Designing an antibody Fv against the RNA recognition motif of Mrd1

The target was the RRM domain of Multiple RNA-binding domain-containing protein 1 (Mrd1) from Kluyveromyces lactis: VSIFIKNLNFSTTSQQLTEKFKPFNGFVVAQVKTKPDPKQPGKTLSMGFGFAEFKTKEQANAVISAMEGTILDGHKLQLKLSHR

The starting Fv, numbered sequentially along each chain, was: VH: QVQLPESGPRLVKPSETLSLTCSVSGESISSNDYIWTWIRQHPGKGLEWIGNILSNGDTYYSPSLKTRLTISIDTSKNQFYLRLNSATAADTAVYYCARVDAELVSPSYVHLIIDVWGQGTTVTVSS VL: DIVMTQSPLSLPVTPGEPASISCRSSQSHVHSDGKIYVDWYLQKPGQSPQLLIYLDSNRASGVPDRFSGSGSGTYFTLKISRVEAEDVGVYYCMQSSENIITFGQGTKVEIK

The predicted pose of the binder on its target:
Amino acid sequence: VSIFIKNLNFSTTSQQLTEKFKPFNGFVVAQVKTKPDPKQPGKTLSMGFGFAEFKTKEQANAVISAMEGTILDGHKLQLKLSHR
Amino acid sequence: QVQLPESGPRLVKPSETLSLTCSVSGESISSNDYIWTWIRQHPGKGLEWIGNILSNGDTYYSPSLKTRLTISIDTSKNQFYLRLNSATAADTAVYYCARVDAELVSPSYVHLIIDVWGQGTTVTVSS
Amino acid sequence: DIVMTQSPLSLPVTPGEPASISCRSSQSHVHSDGKIYVDWYLQKPGQSPQLLIYLDSNRASGVPDRFSGSGSGTYFTLKISRVEAEDVGVYYCMQSSENIITFGQGTKVEIK
Repeated sequence: VSIFIKNLNFSTTSQQLTEKFKPFNGFVVAQVKTKPDPKQPGKTLSMGFGFAEFKTKEQANAVISAMEGTILDGHKLQLKLSHR
Repeated sequence: QVQLPESGPRLVKPSETLSLTCSVSGESISSNDYIWTWIRQHPGKGLEWIGNILSNGDTYYSPSLKTRLTISIDTSKNQFYLRLNSATAADTAVYYCARVDAELVSPSYVHLIIDVWGQGTTVTVSS
Repeated sequence: DIVMTQSPLSLPVTPGEPASISCRSSQSHVHSDGKIYVDWYLQKPGQSPQLLIYLDSNRASGVPDRFSGSGSGTYFTLKISRVEAEDVGVYYCMQSSENIITFGQGTKVEIK
């Protein structure tokens, strides 16, 4: 089950997301969504959002309840379940 | 309530640059929650996407317009802009700016939704 | 590039009767998850487009339940269970895979 993470600072890394969400039960993976950098082939740029995956919907909902609105790199996180 | 009025010259001469401004009100464009876009509609034809810009200035352009196209953003003025160089009569259209929201469908796919549109401005390219 | 093809391009309707608009994509899948999703927009006469349906079947806020969407593979449908006079305008399907947005040609719905 995926949590969509919005309002990320463009500098926030997948490692930072992992450190923030890994302590919760059922954590699988977290990543920042990126696109290719048109100015630097082979490089990517953050899109300002990402996701964190958890094993169950109950675990994901508990994470949303705990983490919605918390600050990461100066940005107030917005969390919601994916449409899947 | 979010509004996105478009402004700029309504008549552009061939070979000159088409320039438009989208002035966003009711929210800050420095938020990373949304993507900002330009869309146009040719006379008697359908909608054509032009390009997107993120609050940090990163852009993604329609392949058909990419070589003539610059989209830029000024977060201090809460505005983003369209420049289309070397205008021709084929660029005559109603131009919309719009707000794009993102939805996660799967870890590998983020879907884009155009949820707020400007009122549109007509630009005519004619000598 | 994914091409979106709408049918019909013109749809004269009688109020109170059902209407159906189809949209077909040139591909059944995108790189990663294999499915194309479609959104539907209505442009009423003299107005900007407005979102009706997103991700095939979800109604946008304030959209009446007489509008419904469905689709799978390459074939997508917008249905109006009972057309009202206020439903006239041009309907567009849209897809947004891989940060490229493409629209169908539009279907003009008008009272006959």

All structures and binding outcomes described here were predicted by computation, and none was measured.

The first design combined heavy-chain I35L and S106E, where neither original residue made a steady target contact. Following these mutations, the complex was predicted to be about as stable as before. Leu35 only grazed target Phe49 and Glu106 found no lasting partner, suggesting that both lay outside the main interface. Neither mutation was kept.

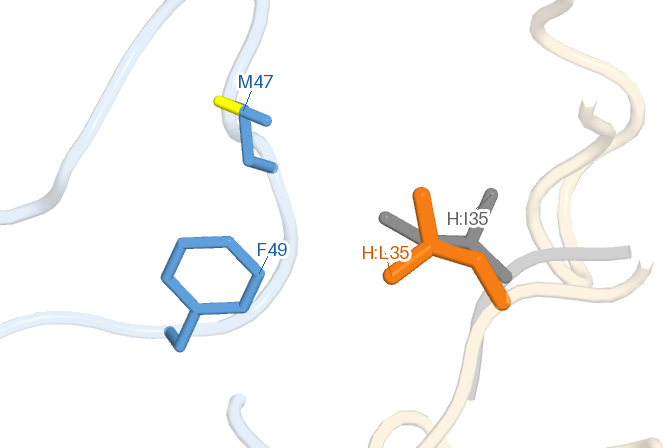
Heavy-chain I35L near target Met47 and Phe49, with the old side chain gray, the new one orange and target residues blue. Here and below, any dashes link polar atoms that lie close in one sampled model; a bond that most other predictions lack is treated as absent in the text.

The next design paired heavy-chain N32S and Y60D. Asn32 had touched target Asn7 and Phe10 and hydrogen-bonded to Asn7 and Leu8, while Tyr60 had brushed target Lys35. This variant's affinity was estimated to be higher than that of the parent sequence, and both mutations were carried forward. Ser32 kept the hydrogen bonds and added one to the target Gly48 backbone, while Asp60 formed a salt bridge with Lys35. Either a closer fit or the charge pairing could have been responsible.

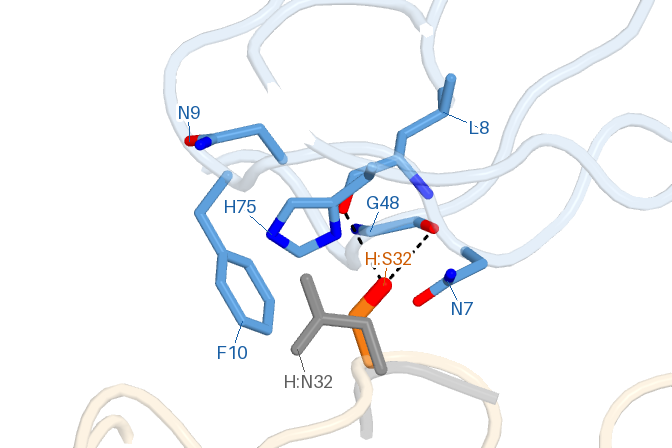
Heavy-chain N32S beside target Asn7, Leu8, Phe10 and Gly48.

Heavy-chain D58E lengthened an acidic side chain that rested against target Leu45. With D58E, the modelled complex seemed just as tightly bound. Glu58 met the same leucine, so the extra reach apparently offered little, and Asp58 stayed.

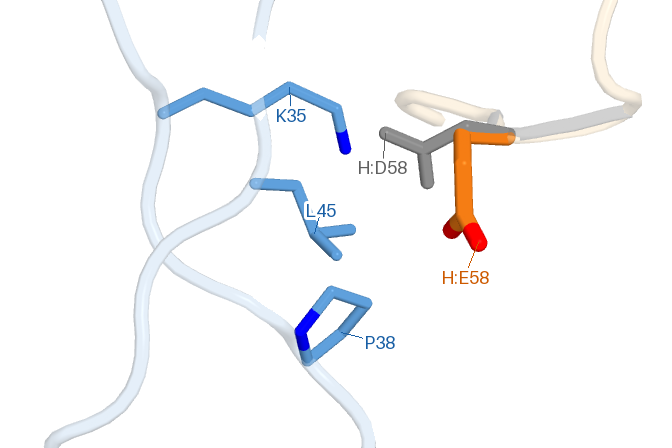
Heavy-chain D58E near target Lys35, Pro38 and Leu45.

Heavy-chain L54F replaced a leucine lying against target Phe10. Following L54F, the complex was computed to be more stable, and the mutation joined the parent sequence. Phe54 retained Phe10 and also reached target Lys35 and Met47. Its broad ring probably covered more of the nonpolar surface offered by these residues, including the hydrocarbon stem of the lysine.

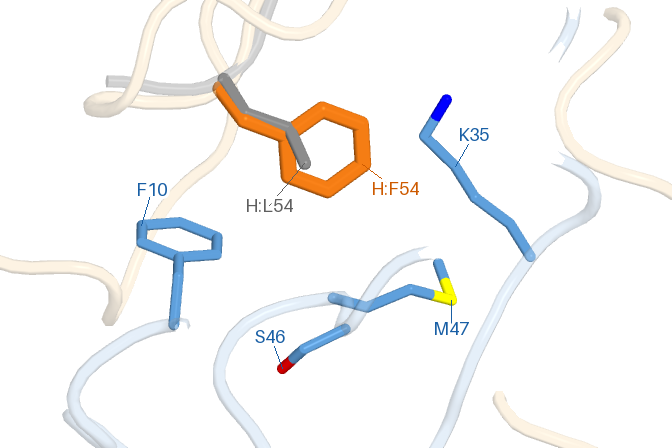
Heavy-chain L54F among target Phe10, Lys35, Ser46 and Met47.

Heavy-chain S32T added a methyl group to the serine that touched target Phe10 and hydrogen-bonded to Asn7, Leu8 and Gly48. The variant's affinity was estimated to be lower than that of the parent sequence. Thr32 still engaged Asn7, Leu8 and Phe10 but lost the bond to Gly48, perhaps because its branched side chain fitted poorly against the target loops. Ser32 was retained.

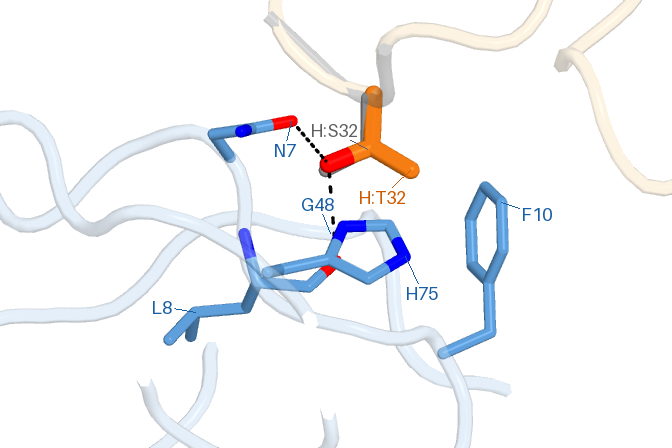
Heavy-chain S32T beside target Asn7, Leu8, Phe10 and Gly48.

Heavy-chain S108Q altered a CDR-H3 residue that only skimmed target Lys33. With S108Q, predicted binding seemed just as tight. The longer glutamine made the same marginal contact, as might be expected at the rim of an interface, and was not adopted.

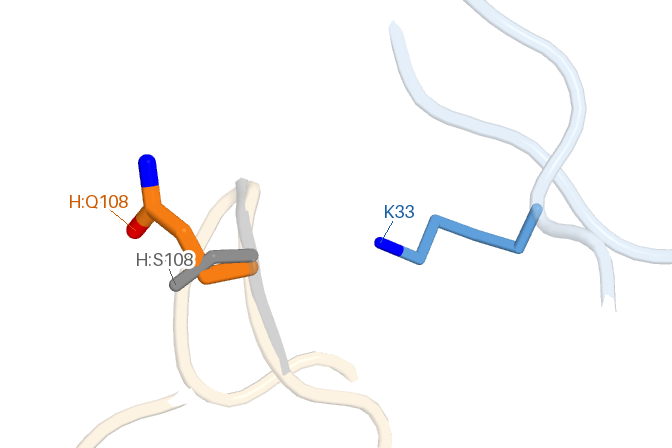
Heavy-chain S108Q near target Lys33.

Heavy-chain D60E extended the aspartate that lay against target Lys35 and formed a salt bridge with it. Following D60E, the modelled complex was about equally stable. Glu60 still touched the lysine but lost the salt bridge, which suggested that this exact pairing was not essential. The parent sequence kept Asp60.

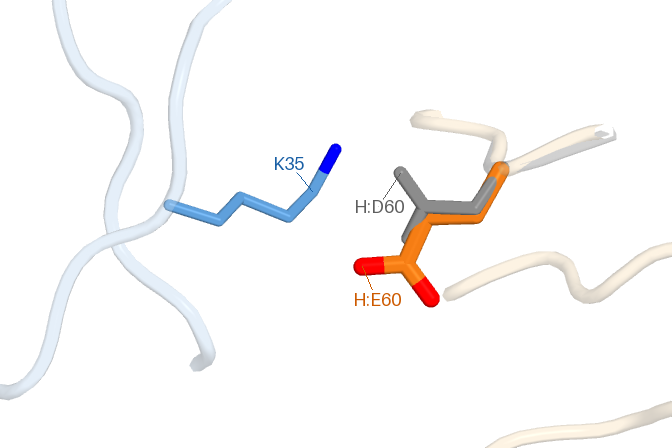
Heavy-chain D60E beside target Lys35.

Heavy-chain S31Y exchanged a serine, then hydrogen-bonded to target Asn7, for a large aromatic residue. The variant's estimated affinity was close to that of the parent sequence. Tyr31 made only glancing contact with Asn7, while heavy-chain Asp33 lost its bond to the Asn7 backbone and met target Gln78. The ring apparently found no useful surface to cover, and Ser31 remained.

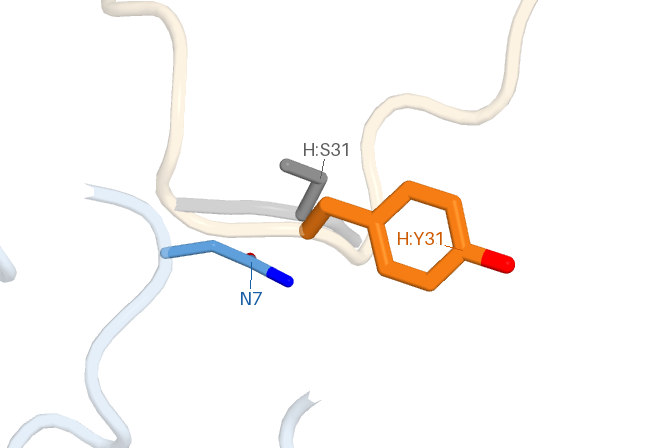
Heavy-chain S31Y near target Asn7.

Heavy-chain D33V removed a charged residue that touched target Lys6 and hydrogen-bonded to Lys6 and Asn7. With D33V, the modelled complex seemed more tightly bound, and the mutation was carried forward. Val33 gave up those bonds and nestled against Asn7 and target Gln78, while the backbone of heavy-chain Ala102 bonded to Lys6. Burying a carboxylate costs it its surrounding water, so a compact nonpolar group may have suited this spot better.

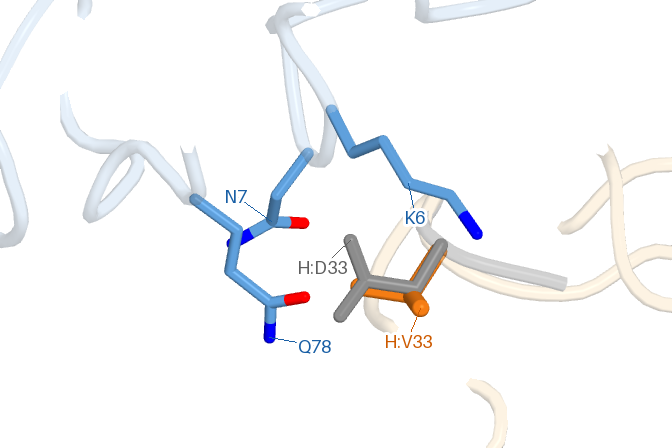
Heavy-chain D33V among target Lys6, Asn7 and Gln78.

Another design combined heavy-chain F54D and L104F. Phe54 had covered target Phe10, Lys35 and Met47, while Leu104 had rested on target Phe4, Phe51 and Ser82 and shared a backbone hydrogen bond with His83. Following these mutations, the complex was predicted to be less stable, and both were discarded. Asp54 retained only Phe10, and the backbone bond from heavy-chain Thr59 to Lys35 disappeared. Phe104 reached target Ser2 but lost the His83 bond. Reduced nonpolar coverage, a displaced CDR-H3 backbone or both could explain the decline.

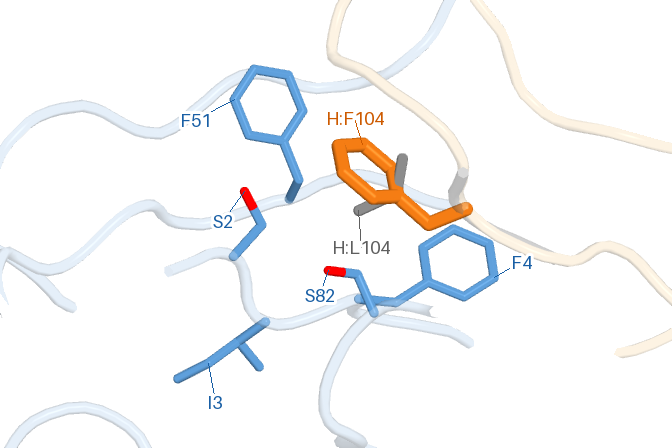
Heavy-chain L104F near target Ser2, Phe4, Phe51 and Ser82.

Heavy-chain S32A removed the hydroxyl from the serine that contacted target Asn7, Leu8, Phe10 and Gly48. The variant's affinity was estimated to be near that of the parent sequence, which kept Ser32. Ala32 lost the hydrogen bonds to Leu8 and Gly48 but preserved its backbone bond to Asn7 and its contact with Phe10. Small size therefore seemed to matter more here than the hydroxyl, and the missing Gly48 bond alone was unlikely to explain the threonine result.

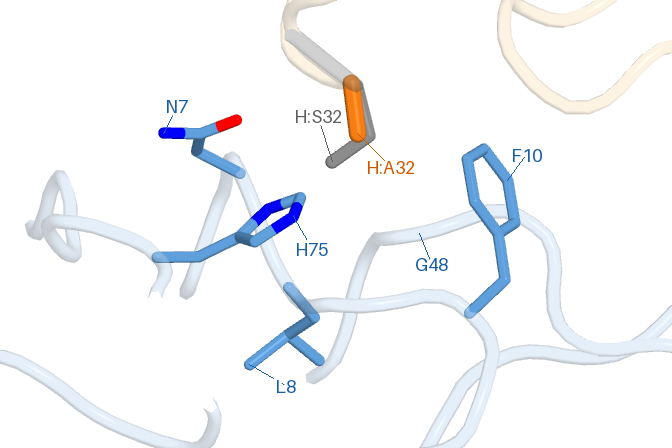
Heavy-chain S32A beside target Asn7, Leu8, Phe10 and Gly48.

Heavy-chain S31E placed a charge where serine now only brushed target Asn7. With S31E, the computed complex seemed just as tightly bound. Glu31 leaned against Asn7, and neighboring Ser32 gained a hydrogen bond to Asn7 while losing that to target Gly48. As with tyrosine, the position appeared tolerant, and the mutation was not kept.

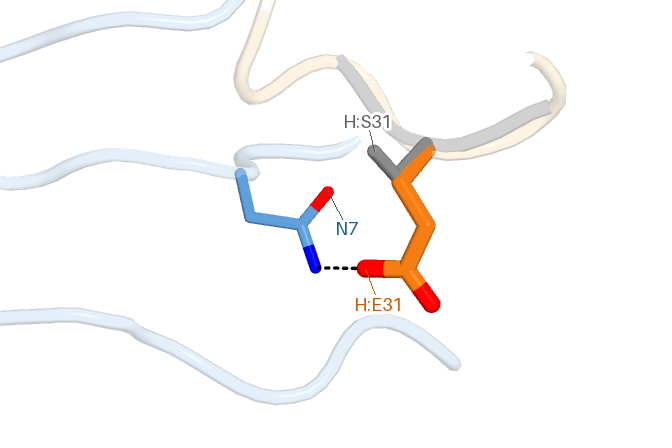
Heavy-chain S31E near target Asn7.

Heavy-chain S32K put a long, positive side chain in place of the serine set against target Asn7, Leu8, Phe10 and Gly48. Following S32K, the complex was predicted to be much less stable, and the design was dropped. Lys32 lost the hydrogen bonds and the Phe10 contact, and scarcely reached Asn7. A site that accepted serine and alanine probably had no room for lysine, and its charge may have added to the penalty.

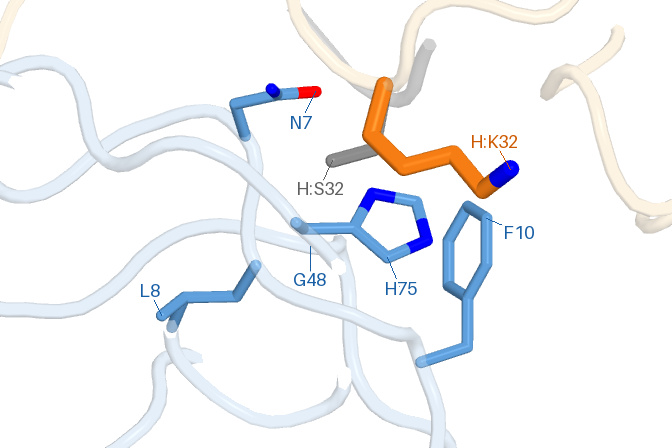
Heavy-chain S32K near target Asn7, Leu8, Phe10 and Gly48.

Heavy-chain F54M and L104Y together changed the phenylalanine spanning target Phe10, Lys35 and Met47 and the leucine contacting target Phe4, Phe51, Ser82 and His83. This variant's estimated affinity was lower than that of the parent sequence, so neither mutation was adopted. Met54 held Phe10 and Met47 but lost Lys35, which gained a salt bridge with heavy-chain Asp58. Tyr104, like Phe104, reached target Ser2 and lost the backbone bond to His83. An aromatic ring may have been too bulky there, although the effects of the paired mutations could not be separated.

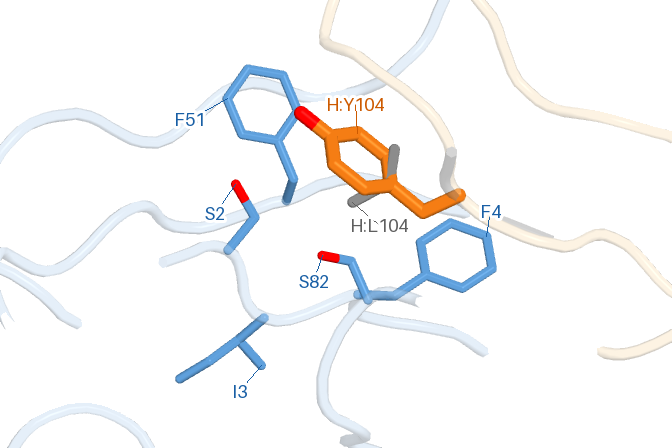
Heavy-chain L104Y near target Ser2, Phe4, Phe51 and Ser82.

Heavy-chain E103D shortened the glutamate that formed a salt bridge with target Lys80. With E103D, the modelled complex seemed as tightly bound as before. Asp103 preserved the bridge and also touched and hydrogen-bonded to target His83, but the contacts did not explain why this brought no gain. Glu103 was retained.

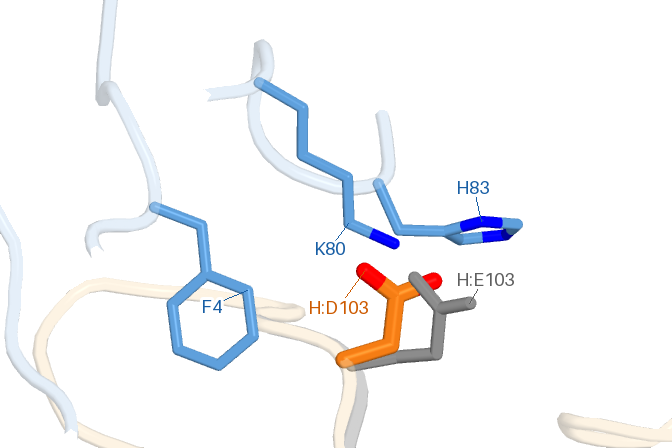
Heavy-chain E103D near target Phe4, Lys80 and His83.

The best design overall carried heavy-chain N32S, D33V, L54F and Y60D. It had a confidently modelled interface and was predicted to bind far better than the starting Fv.

Its sequence was: VH: QVQLPESGPRLVKPSETLSLTCSVSGESISSSVYIWTWIRQHPGKGLEWIGNIFSNGDTDYSPSLKTRLTISIDTSKNQFYLRLNSATAADTAVYYCARVDAELVSPSYVHLIIDVWGQGTTVTVSS VL: DIVMTQSPLSLPVTPGEPASISCRSSQSHVHSDGKIYVDWYLQKPGQSPQLLIYLDSNRASGVPDRFSGSGSGTYFTLKISRVEAEDVGVYYCMQSSENIITFGQGTKVEIK

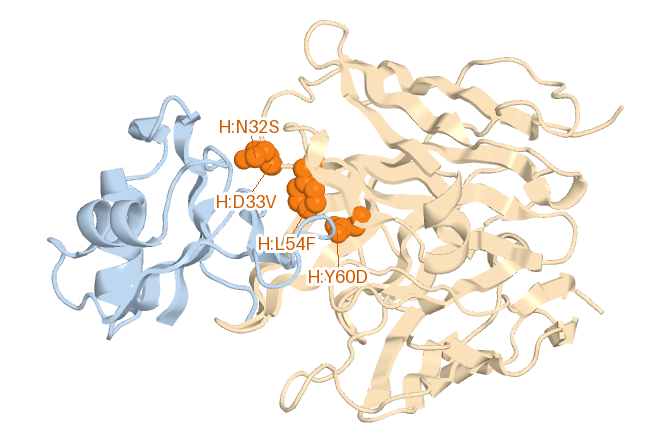
The whole final complex, with the target pale blue, the binder pale orange and the side chains that differ from the start as orange spheres.

For this target, the predictions favored a small residue, serine or alanine, at heavy-chain position 32 beside target Asn7 and Phe10. They also favored a compact nonpolar valine at 33 against Asn7 and Gln78, and an aromatic ring at 54 across Phe10, Lys35 and Met47. Either acidic residue served at heavy-chain 60 near target Lys35 and at 103 near Lys80, while the substitutions tried at 31, 58 and 108 made little difference.

The rest of the modelled interface relied largely on CDR-H3. Heavy-chain Ala102, Leu104, Pro107 and Val110 covered the aromatic surface of target Phe4, Phe49 and Phe51, and Asp101 paired with target Lys6. Light-chain Tyr54, Leu55 and Asn58 met target His83. The predictions argued against threonine and especially lysine at heavy-chain 32 and, less conclusively because the mutations came together, against giving up the ring at 54 or introducing one at 104.